Designing a minibinder against an XRE-family regulator

The surface our binder covers is a patch of short helices and loops on a helix-turn-helix XRE-family transcriptional regulator from Termititenax. It mixes exposed hydrophobic side chains with charged and polar ones. The binder has 67 residues and faces it with two helices.

Target sequence: MDKEITNAEIKKLLSKKLATLRKDSGQTLEATADELNLDLSEYFRILKGQRLPQLRTLLRINKKYGLNMDWWFKELEETAVNEKHFRQKAIEAQLLSLLRKLDLGSQEVVLSLARALVKKAAQENY

Starting binder: MTQAEIDRLLHDYMLAQLDALSREIDRAVAEAESRGERVDEDEVARIREAGEDPIFAEYAELKRRYA

Here is the predicted structure of the unmutated complex.
């Protein structure tokens, strides 16, 4: 049974992740918000899980702490992991690694084959 | 008293007011639910933010006055 992701779960996750960025600081909430160029009230509401941050807010935090968007959401992916999903992710990572070793011409050949396979799969599923 | 100590006291006062508001709202919601009443989460969120706004405004005023 697939679990549907809710806004409440996202708010809670982002609140928890944001809190971990502050835990080793003696800073007030205001000082932290100022460093992120956020209003104190906006920072507080995100931290308490009351509001979803804007994408721009997440990108600003990412720049300050050297994070990427995967860091914020990786636990959502982990809750859905099963054997098929795990194997699919491993295949995807291996393909990417191999593509990075190829020249552009070879990459274009691989892309062409992948497109043909997708087209064939779509025809089989109506 | 140092400026740093004043800043800390104002910050702690603001947090105490926010915490008290949150507890009051949570209590009111729990009481309504115990009576079998439906609680509109969006309405609760609006009430919560409306109560928070004056607390943030007072903090900003006190900081301006004592900064």
């Amino acid at each position: 049974m697939d679990k549907e992701i809710t806004n409440a779960e996202i708010k809670k996750l982002l609140s928890k992740k944001l809190a971990t960025l502050r835990k080793d600081s003696g800073q007030t909430l205001e000082a932290t918000a100022d460093e992120l160029n956020l209003d104190l009230s906006e920072y507080f509401r995100i931290l308490k899980g009351q509001r979803l941050p804007q994408l721009r807010t997440l990108l600003r935090i990412n720049k300050k702490y050297g994070l990427n968007m995967d860091w914020w959401f990786k636990e959502l992916e982990e809750t859905a992991v099963n054997e098929k999903h795990f194997r699919q992710k491993a295949i995807e990572a291996q393909l990417l690694s191999l593509l990075r070793k190829l020249d552009l011409g070879s990459q274009e050949v691989v892309l062409s084959l992948a497109r043909a396979l997708v087209k064939k799969a779509a025809q089989e599923n109506y | 008293m140092t400026q740093a100590e004043i800043d800390r006291l104002l910050h702690d006062y603001m947090l105490a007011q926010l915490d008290a508001l949150s507890r009051e709202i949570d209590r009111a919601v729990a009481e309504a639910e115990s009576r079998g009443e439906r609680v509109d989460e969006d309405e609760v969120a609006r009430i919560r933010e409306a109560g928070e706004d004056p607390i943030f405004a007072e903090y900003a005023e006190l900081k301006r006055r004592y900064a």

Every structure and effect here is computed, and none is confirmed by experiment. Each step makes several swaps in the parent, the best binder so far. Swapped residues always belong to the binder, and the partners they touch belong to the target.

1. Problem: On the first helix, R8 grazes target G26 and T28, while H11 rests on T28 and L29 and hydrogen-bonds to the L29 backbone. On the second, E52 and D53 form salt bridges with target R45, and E52 also bonds to Q50. Does R8L+H11M+E52H+D53Y cost us predicted binding? Solution: Yes, a great deal. No reliable pose emerges. Removing both acids beside R45 may contribute, though four simultaneous swaps leave the blame unassigned.

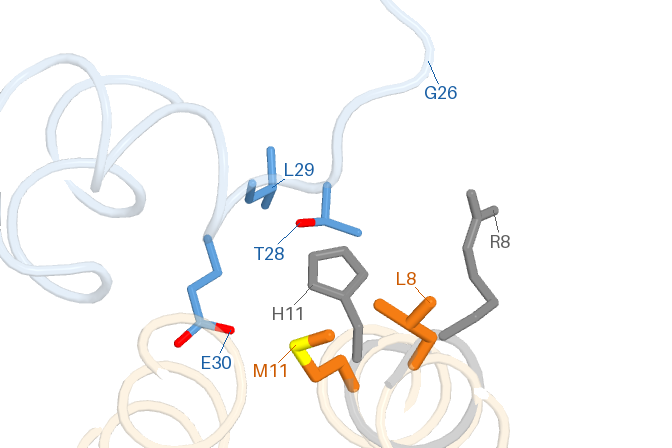
H11M and R8L overlaid on the parent's pose near target G26, T28, L29 and E30, with old side chains gray, new ones orange and target residues blue. In every panel, a dashed line is a polar contact in that particular model; a bond that most other predictions lack is treated as absent in the text.

2. Problem: F56 lies against target L40, S41 and F44. Y59 touches L40 and hydrogen-bonds to E30, with which K63 forms a salt bridge. Summarise the binding consequence of F56L+Y59F+K63A. Solution: Greatly reduced predicted binding. The model cannot place the binder with confidence, plausibly because these swaps remove both polar links to E30 and an aromatic ring at once.

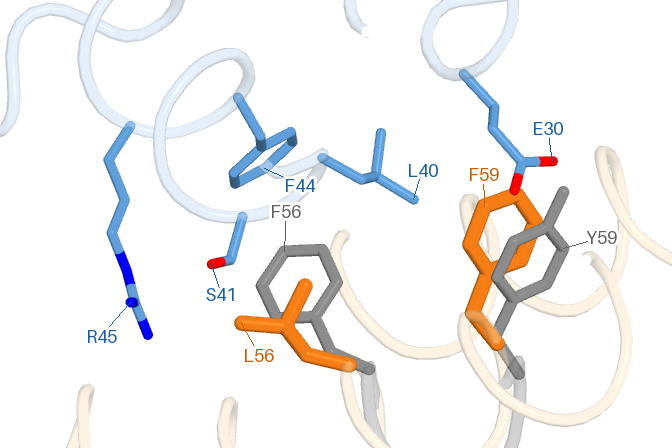
F56L and Y59F overlaid on the parent's pose near target E30, L40, S41 and F44.

3. Problem: L9 and S34 have no stable partners, while Y59 bonds to target E30 and packs against E30 and L40. Would L9A+S34A+Y59H be a gain or a loss? Solution: A predicted gain, and this becomes the parent. H59 keeps the hydrogen bond but gives up the packing, suggesting that the polar link matters more than bulk here. The alanines stay clear of the target. Both favor helix formation, but the contacts alone do not explain the improvement.

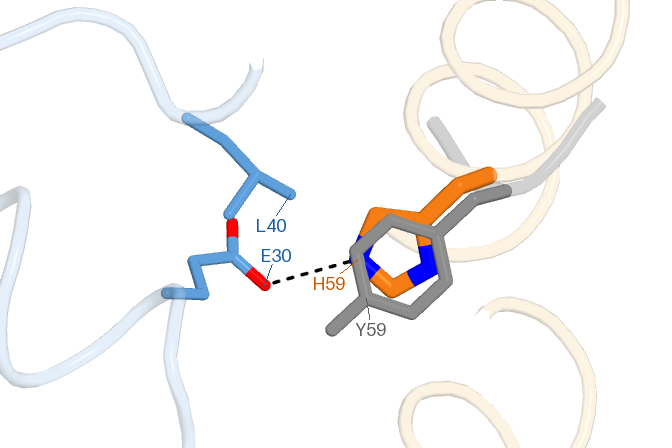
Y59H beside target E30 and L40.

4. Problem: L15 brushes target L29, and R48 rests on Q50. E49 lies along target R45, makes a backbone hydrogen bond with it and pairs with R51. Does L15F+R48Q+E49Y cost us anything? Solution: Yes, predicted binding falls sharply. The placement becomes uncertain. Tyrosine cannot supply the negative charge that suits two arginines, although crowding by F15 is also possible.

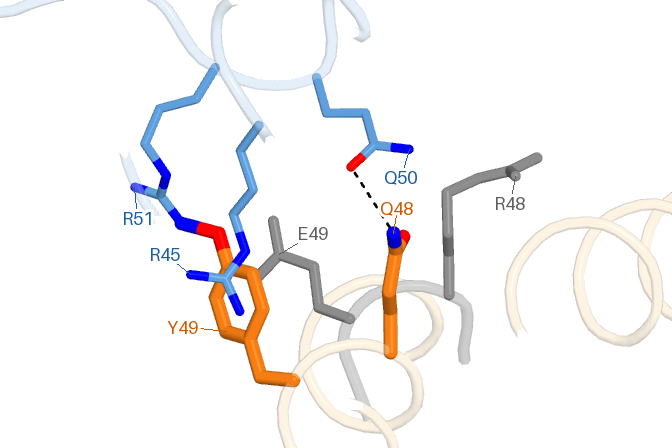
E49Y and R48Q near target R45, Q50 and R51.

5. Problem: L18 touches target F44, F56 covers L40, S41 and F44, and K63 pairs with E30. What is the binding consequence of L18M+F56R+K63R? Solution: Much weaker predicted binding, with no trustworthy pose. Two swaps are conservative, so suspicion falls on R56, which would put a charge against a largely hydrophobic patch.

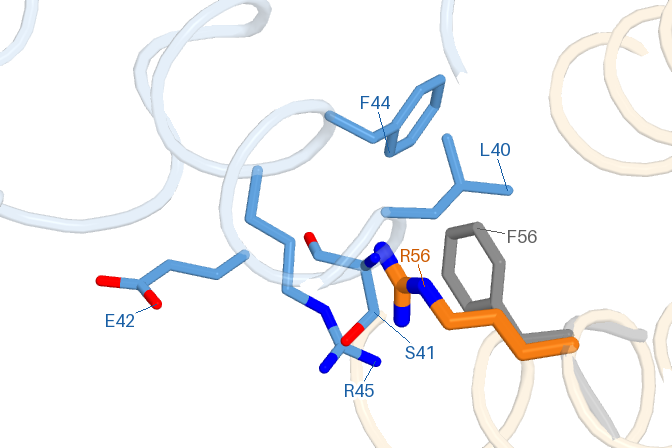
F56R overlaid on the parent's pose near target L40, S41, F44 and R45.

6. Problem: H11 sits on target T28 and L29 and bonds to the L29 backbone, while S22 and I25 make no lasting contact. Is H11E+S22E+I25V a gain or a loss? Solution: A gain in the prediction, and we carry all three forward. E11 keeps the packing and bonds to the backbones of both L29 and E30, as a carboxylate can where a helix begins with free amide groups. E22 forms a salt bridge with target K48, while V25 stays out of contact. Binder L15 now reaches target F44, though E49 and E52 lose their hydrogen bonds to R45 and Q50. The two new acids probably share the credit.

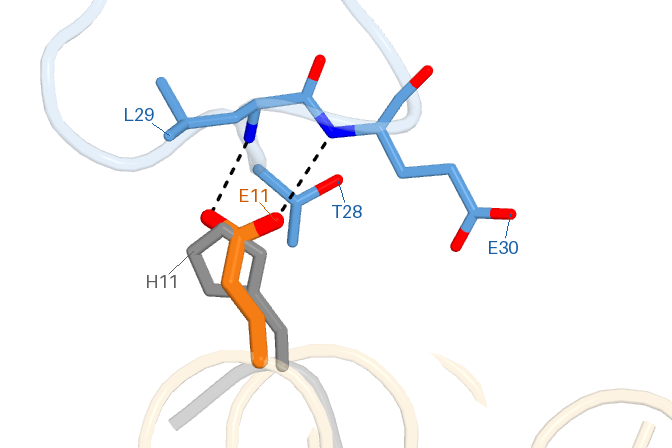
H11E beside target T28, L29 and E30.

7. Problem: L18 rests on target F44, while E22 and E52 pair with target K48 and R45 respectively. Does L18N+E22L+E52L cost us binding? Solution: Yes, the predicted loss is large. N18 still touches F44, L52 lies against F44 and R45, and L22 only skims Q50. Binder E49 regains its backbone bond, but the new packing apparently cannot repay two lost salt bridges and a polar residue beside F44.

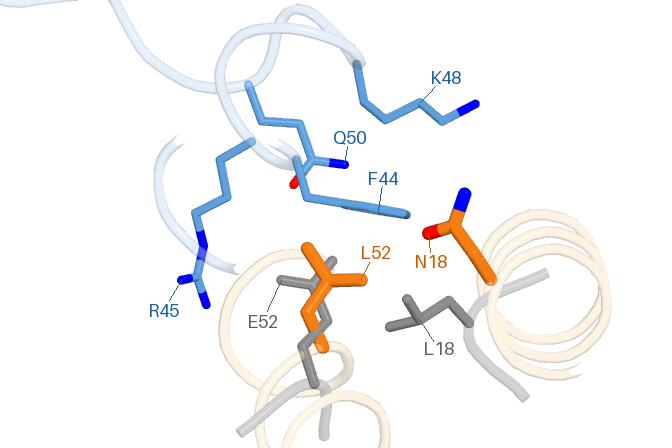
E52L and L18N near target F44, R45, K48 and Q50.

8. Problem: L15 touches target L29 and F44, E22 pairs with target K48, and K63 pairs with E30. Summarise what L15Y+E22Q+K63M does to binding. Solution: It is predicted to be greatly reduced. Y15 and M63 preserve the packing, but Q22 merely grazes Q50, and binder E11 loses its bond to the E30 backbone. Although E49 gains a salt bridge to target R45, the bridges at both 22 and 63 disappear, which suggests that similar size cannot substitute for charge.

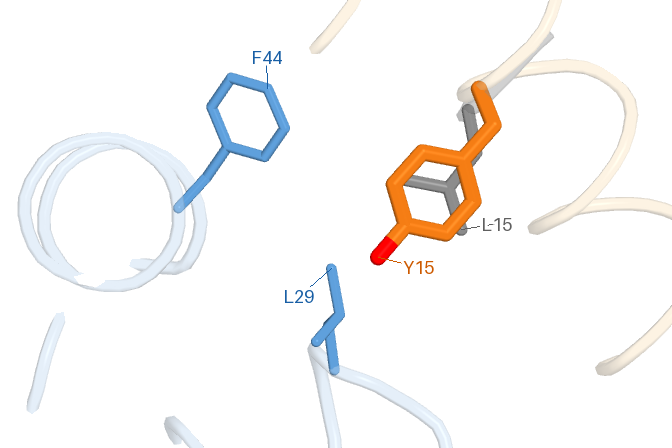
L15Y beside target L29 and F44.

9. Problem: E33, A45 and I47 have no steady partners, and R48 just reaches target Q50. Would E33K+A45V+I47V+R48K be a gain or a loss? Solution: A computed gain, giving us a new parent. Binder V45 and K48 only brush Q50, and the other two remain out of contact. Nearby, E49 makes both a backbone hydrogen bond and a salt bridge with target R45, and E52 bonds to Q50 again. The benefit may be indirect, through better seating of the second helix.

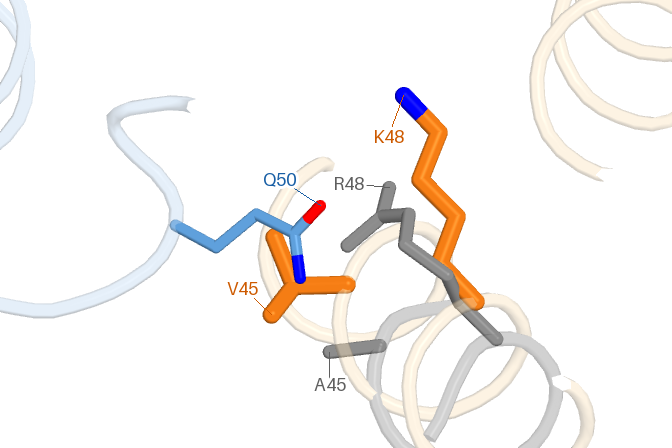
R48K and A45V beside target Q50.

10. Problem: E11 bonds to the backbone of target L29 and E30, E22 pairs with target K48, and D53 pairs with target R45. Is there a binding cost to E11D+E22D+D53F? Solution: Yes, a heavy one in the model, which finds no dependable pose. Aspartate keeps the charge of glutamate but is one carbon shorter and may not reach. F53 also removes an acid beside R45, so length is not tested alone.

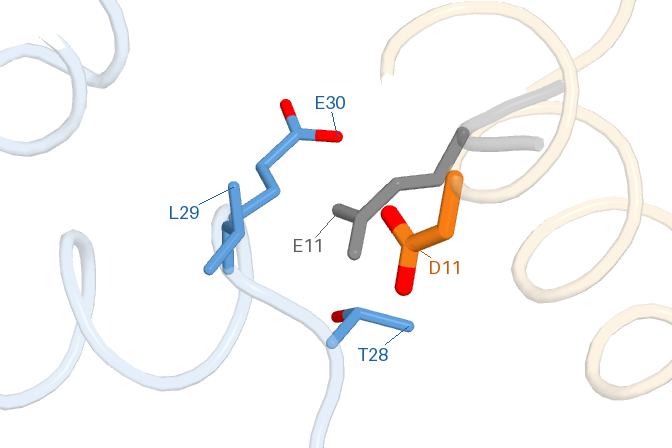
E11D overlaid on the parent's pose near target T28, L29 and E30.

11. Problem: E49 engages target R45 and R51, D53 also pairs with R45, and F56 lies on S41 and F44. What does E49P+D53E+F56E mean for binding? Solution: A steep predicted reduction, with the pose left unresolved. Proline removes an acid and may distort the helix, while E56 offers a charge where a ring meets F44. Either could mask a harmless D53E.

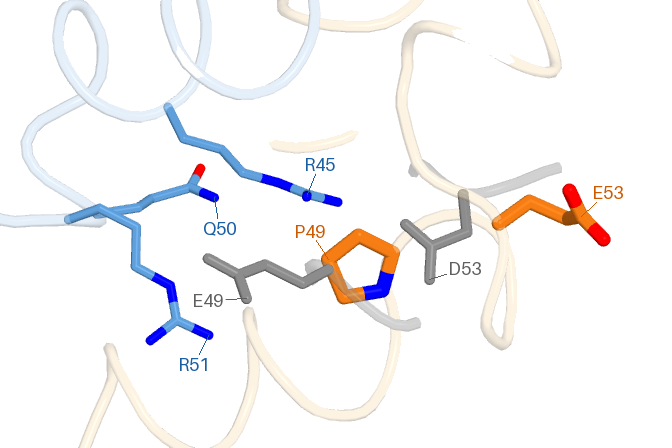
E49P and D53E overlaid on the parent's pose near target R45, Q50 and R51.

12. Problem: E11 holds the backbone of target L29 and E30, E22 pairs with target K48, and both L18 and F56 touch F44. Is E11L+L18F+E22D+F56W a gain or a loss? Solution: A large predicted loss. No convincing complex forms in the model. Leucine's side chain cannot accept the backbone bonds, D22 may fall short, and two larger rings may overcrowd F44.

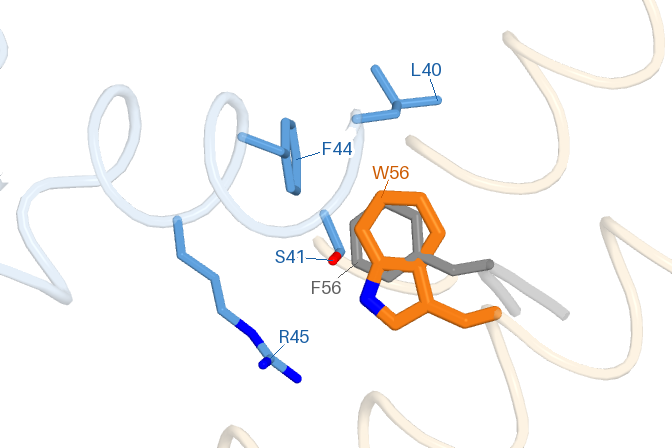
F56W near target L40, S41, F44 and R45.

13. Problem: In this parent, R8 bonds to the backbone of target G26 and rests on T28. E22 pairs with target K48, F56 covers S41 and F44, and H59 bonds to E30. Does R8H+E22S+F56K+H59N cost us anything? Solution: Yes, predicted binding drops severely. The binder has no assured position. Contacts on both helices are disturbed together, and lysine probably suits the F44 patch no better than arginine does.

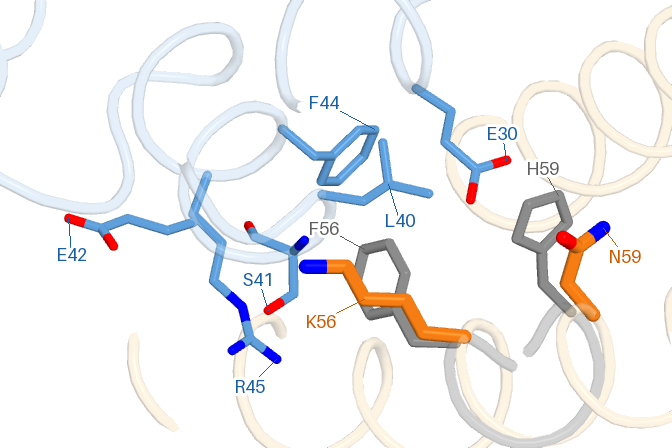
F56K and H59N overlaid on the parent's pose near target E30, L40, S41 and F44.

14. Problem: E22 pairs with target K48, E52 engages target R45 and Q50, and H59 bonds to E30. Summarise the binding consequence of E22D+E52R+H59F. Solution: Far lower predicted binding, without a credible pose. R52 would face another positive charge in R45, and F59 cannot donate a side-chain hydrogen bond. Both are plausible causes, as is the shorter acid at 22.

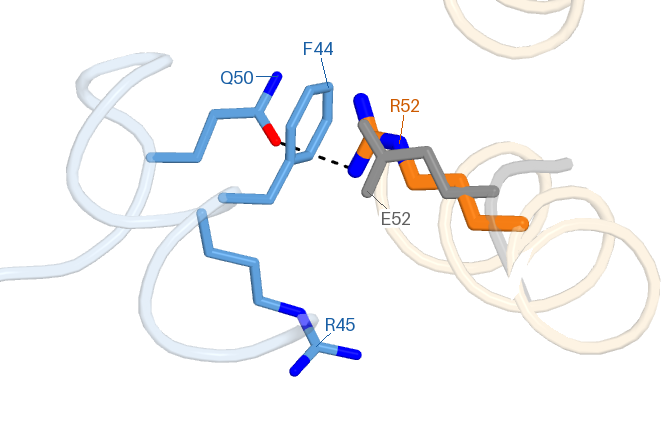
E52R near target F44, R45 and Q50.

15. Problem: E11 packs on target T28 and L29 and bonds to the L29 and E30 backbones. E22 pairs with target K48, and binder V45 skims Q50. Would E11N+E22S+V45M be a gain or a loss? Solution: A large loss, as modelled. N11 keeps only the T28 contact and the L29 bond, S22 loses touch, and binder L15 leaves F44. M45 now rests on Q50 and binder M14 on L29, but this seems poor compensation for the two acids.

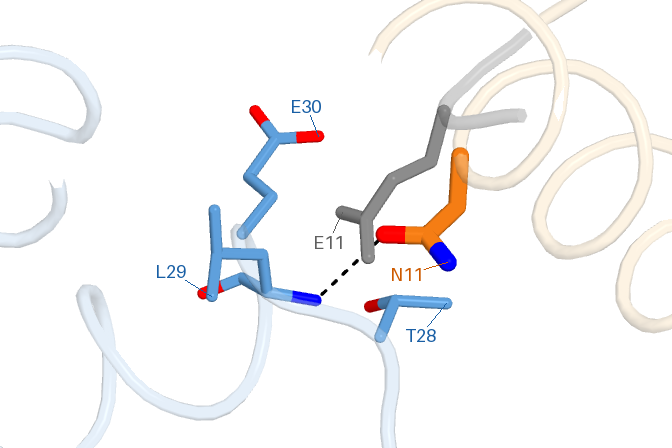
E11N beside target T28, L29 and E30.

16. Problem: L15 touches target L29 and F44, A20 has no regular partner, and binder K48 grazes Q50. Does L15E+A20R+K48R cost us binding? Solution: Yes, predicted binding declines. E15 keeps L29 but loses F44, which binder E52 now touches. R20 stays out of contact and R48 still only grazes Q50. The likeliest cause is a carboxylate in a place that suits a hydrophobic side chain.

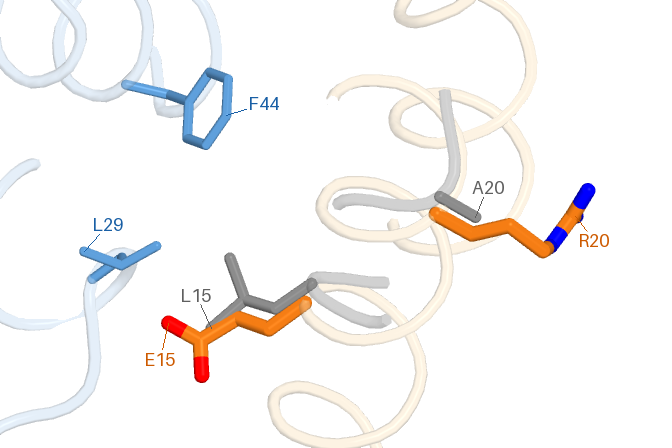
L15E and A20R, with target L29 and F44.

17. Problem: R8 engages target G26 and T28, F56 covers S41 and F44, and K63 pairs with E30. What is the binding consequence of R8Y+F56S+K63I? Solution: Strongly reduced predicted binding. The model settles on no firm arrangement. Serine is probably too small to cover F44, and isoleucine cannot form the salt bridge, so we learn little about Y8 itself.

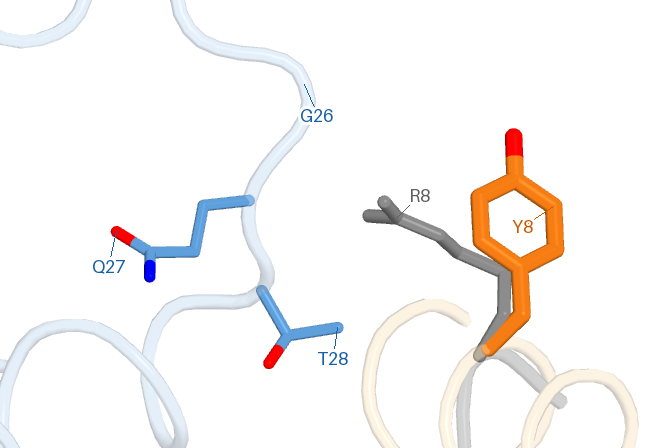
R8Y overlaid on the parent's pose near target G26, Q27 and T28.

18. Problem: E11 bonds to the backbone of target L29 and E30, L15 touches L29 and F44, and H59 bonds to E30. Is E11Q+L15N+H59A a gain or a loss? Solution: A large predicted loss. Q11 retains only its packing on T28, N15 hardly reaches L29, and A59 loses contact, although binder E52 picks up F44. Glutamine has the length of glutamate, so the missing backbone bonds suggest that charge helps at 11.

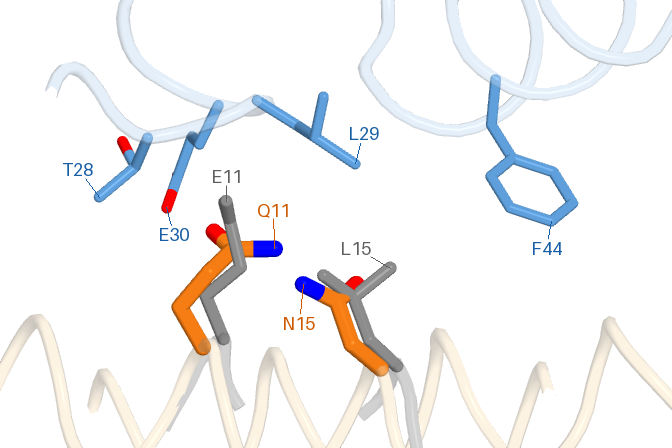
E11Q and L15N near target T28, L29, E30 and F44.

The best design is the one from step 9, which also carries the swaps of steps 3 and 6. It is predicted to bind far better than the start, with a confidently modelled interface.

Final binder: MTQAEIDRALEDYMLAQLDALEREVDRAVAEAKARGERVDEDEVVRVKEAGEDPIFAEHAELKRRYA

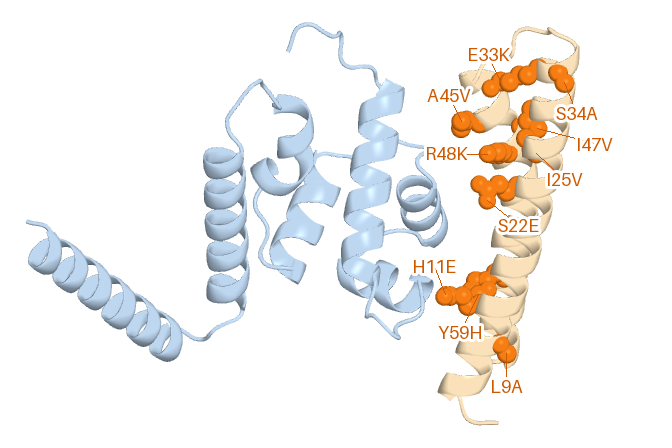
The whole final complex, with the target pale blue, the binder pale orange and side chains that differ from the start as orange spheres.

What does this target want from a binder? The predictions favor a hydrophobic center, with binder L15, L18 and F56 around target F44 and M14 on L40. Around it they favor matched polar groups. Glutamate at 11 meets the backbone of target L29 and E30, and glutamate at 22 reaches target K48. Acids at 49, 52 and 53 surround target R45, with E49 also reaching R51. Histidine at 59 and lysine at 63 serve target E30, while arginine at 8 meets the G26 backbone.

The predictions disfavor charged or small polar residues in the center, larger rings there, shortening or neutralising the glutamates at 11 and 22, and removing the acids near R45 or the partners of E30. Since every step combines swaps, these preferences are inferred from groups of changes, and none is established for a single position alone.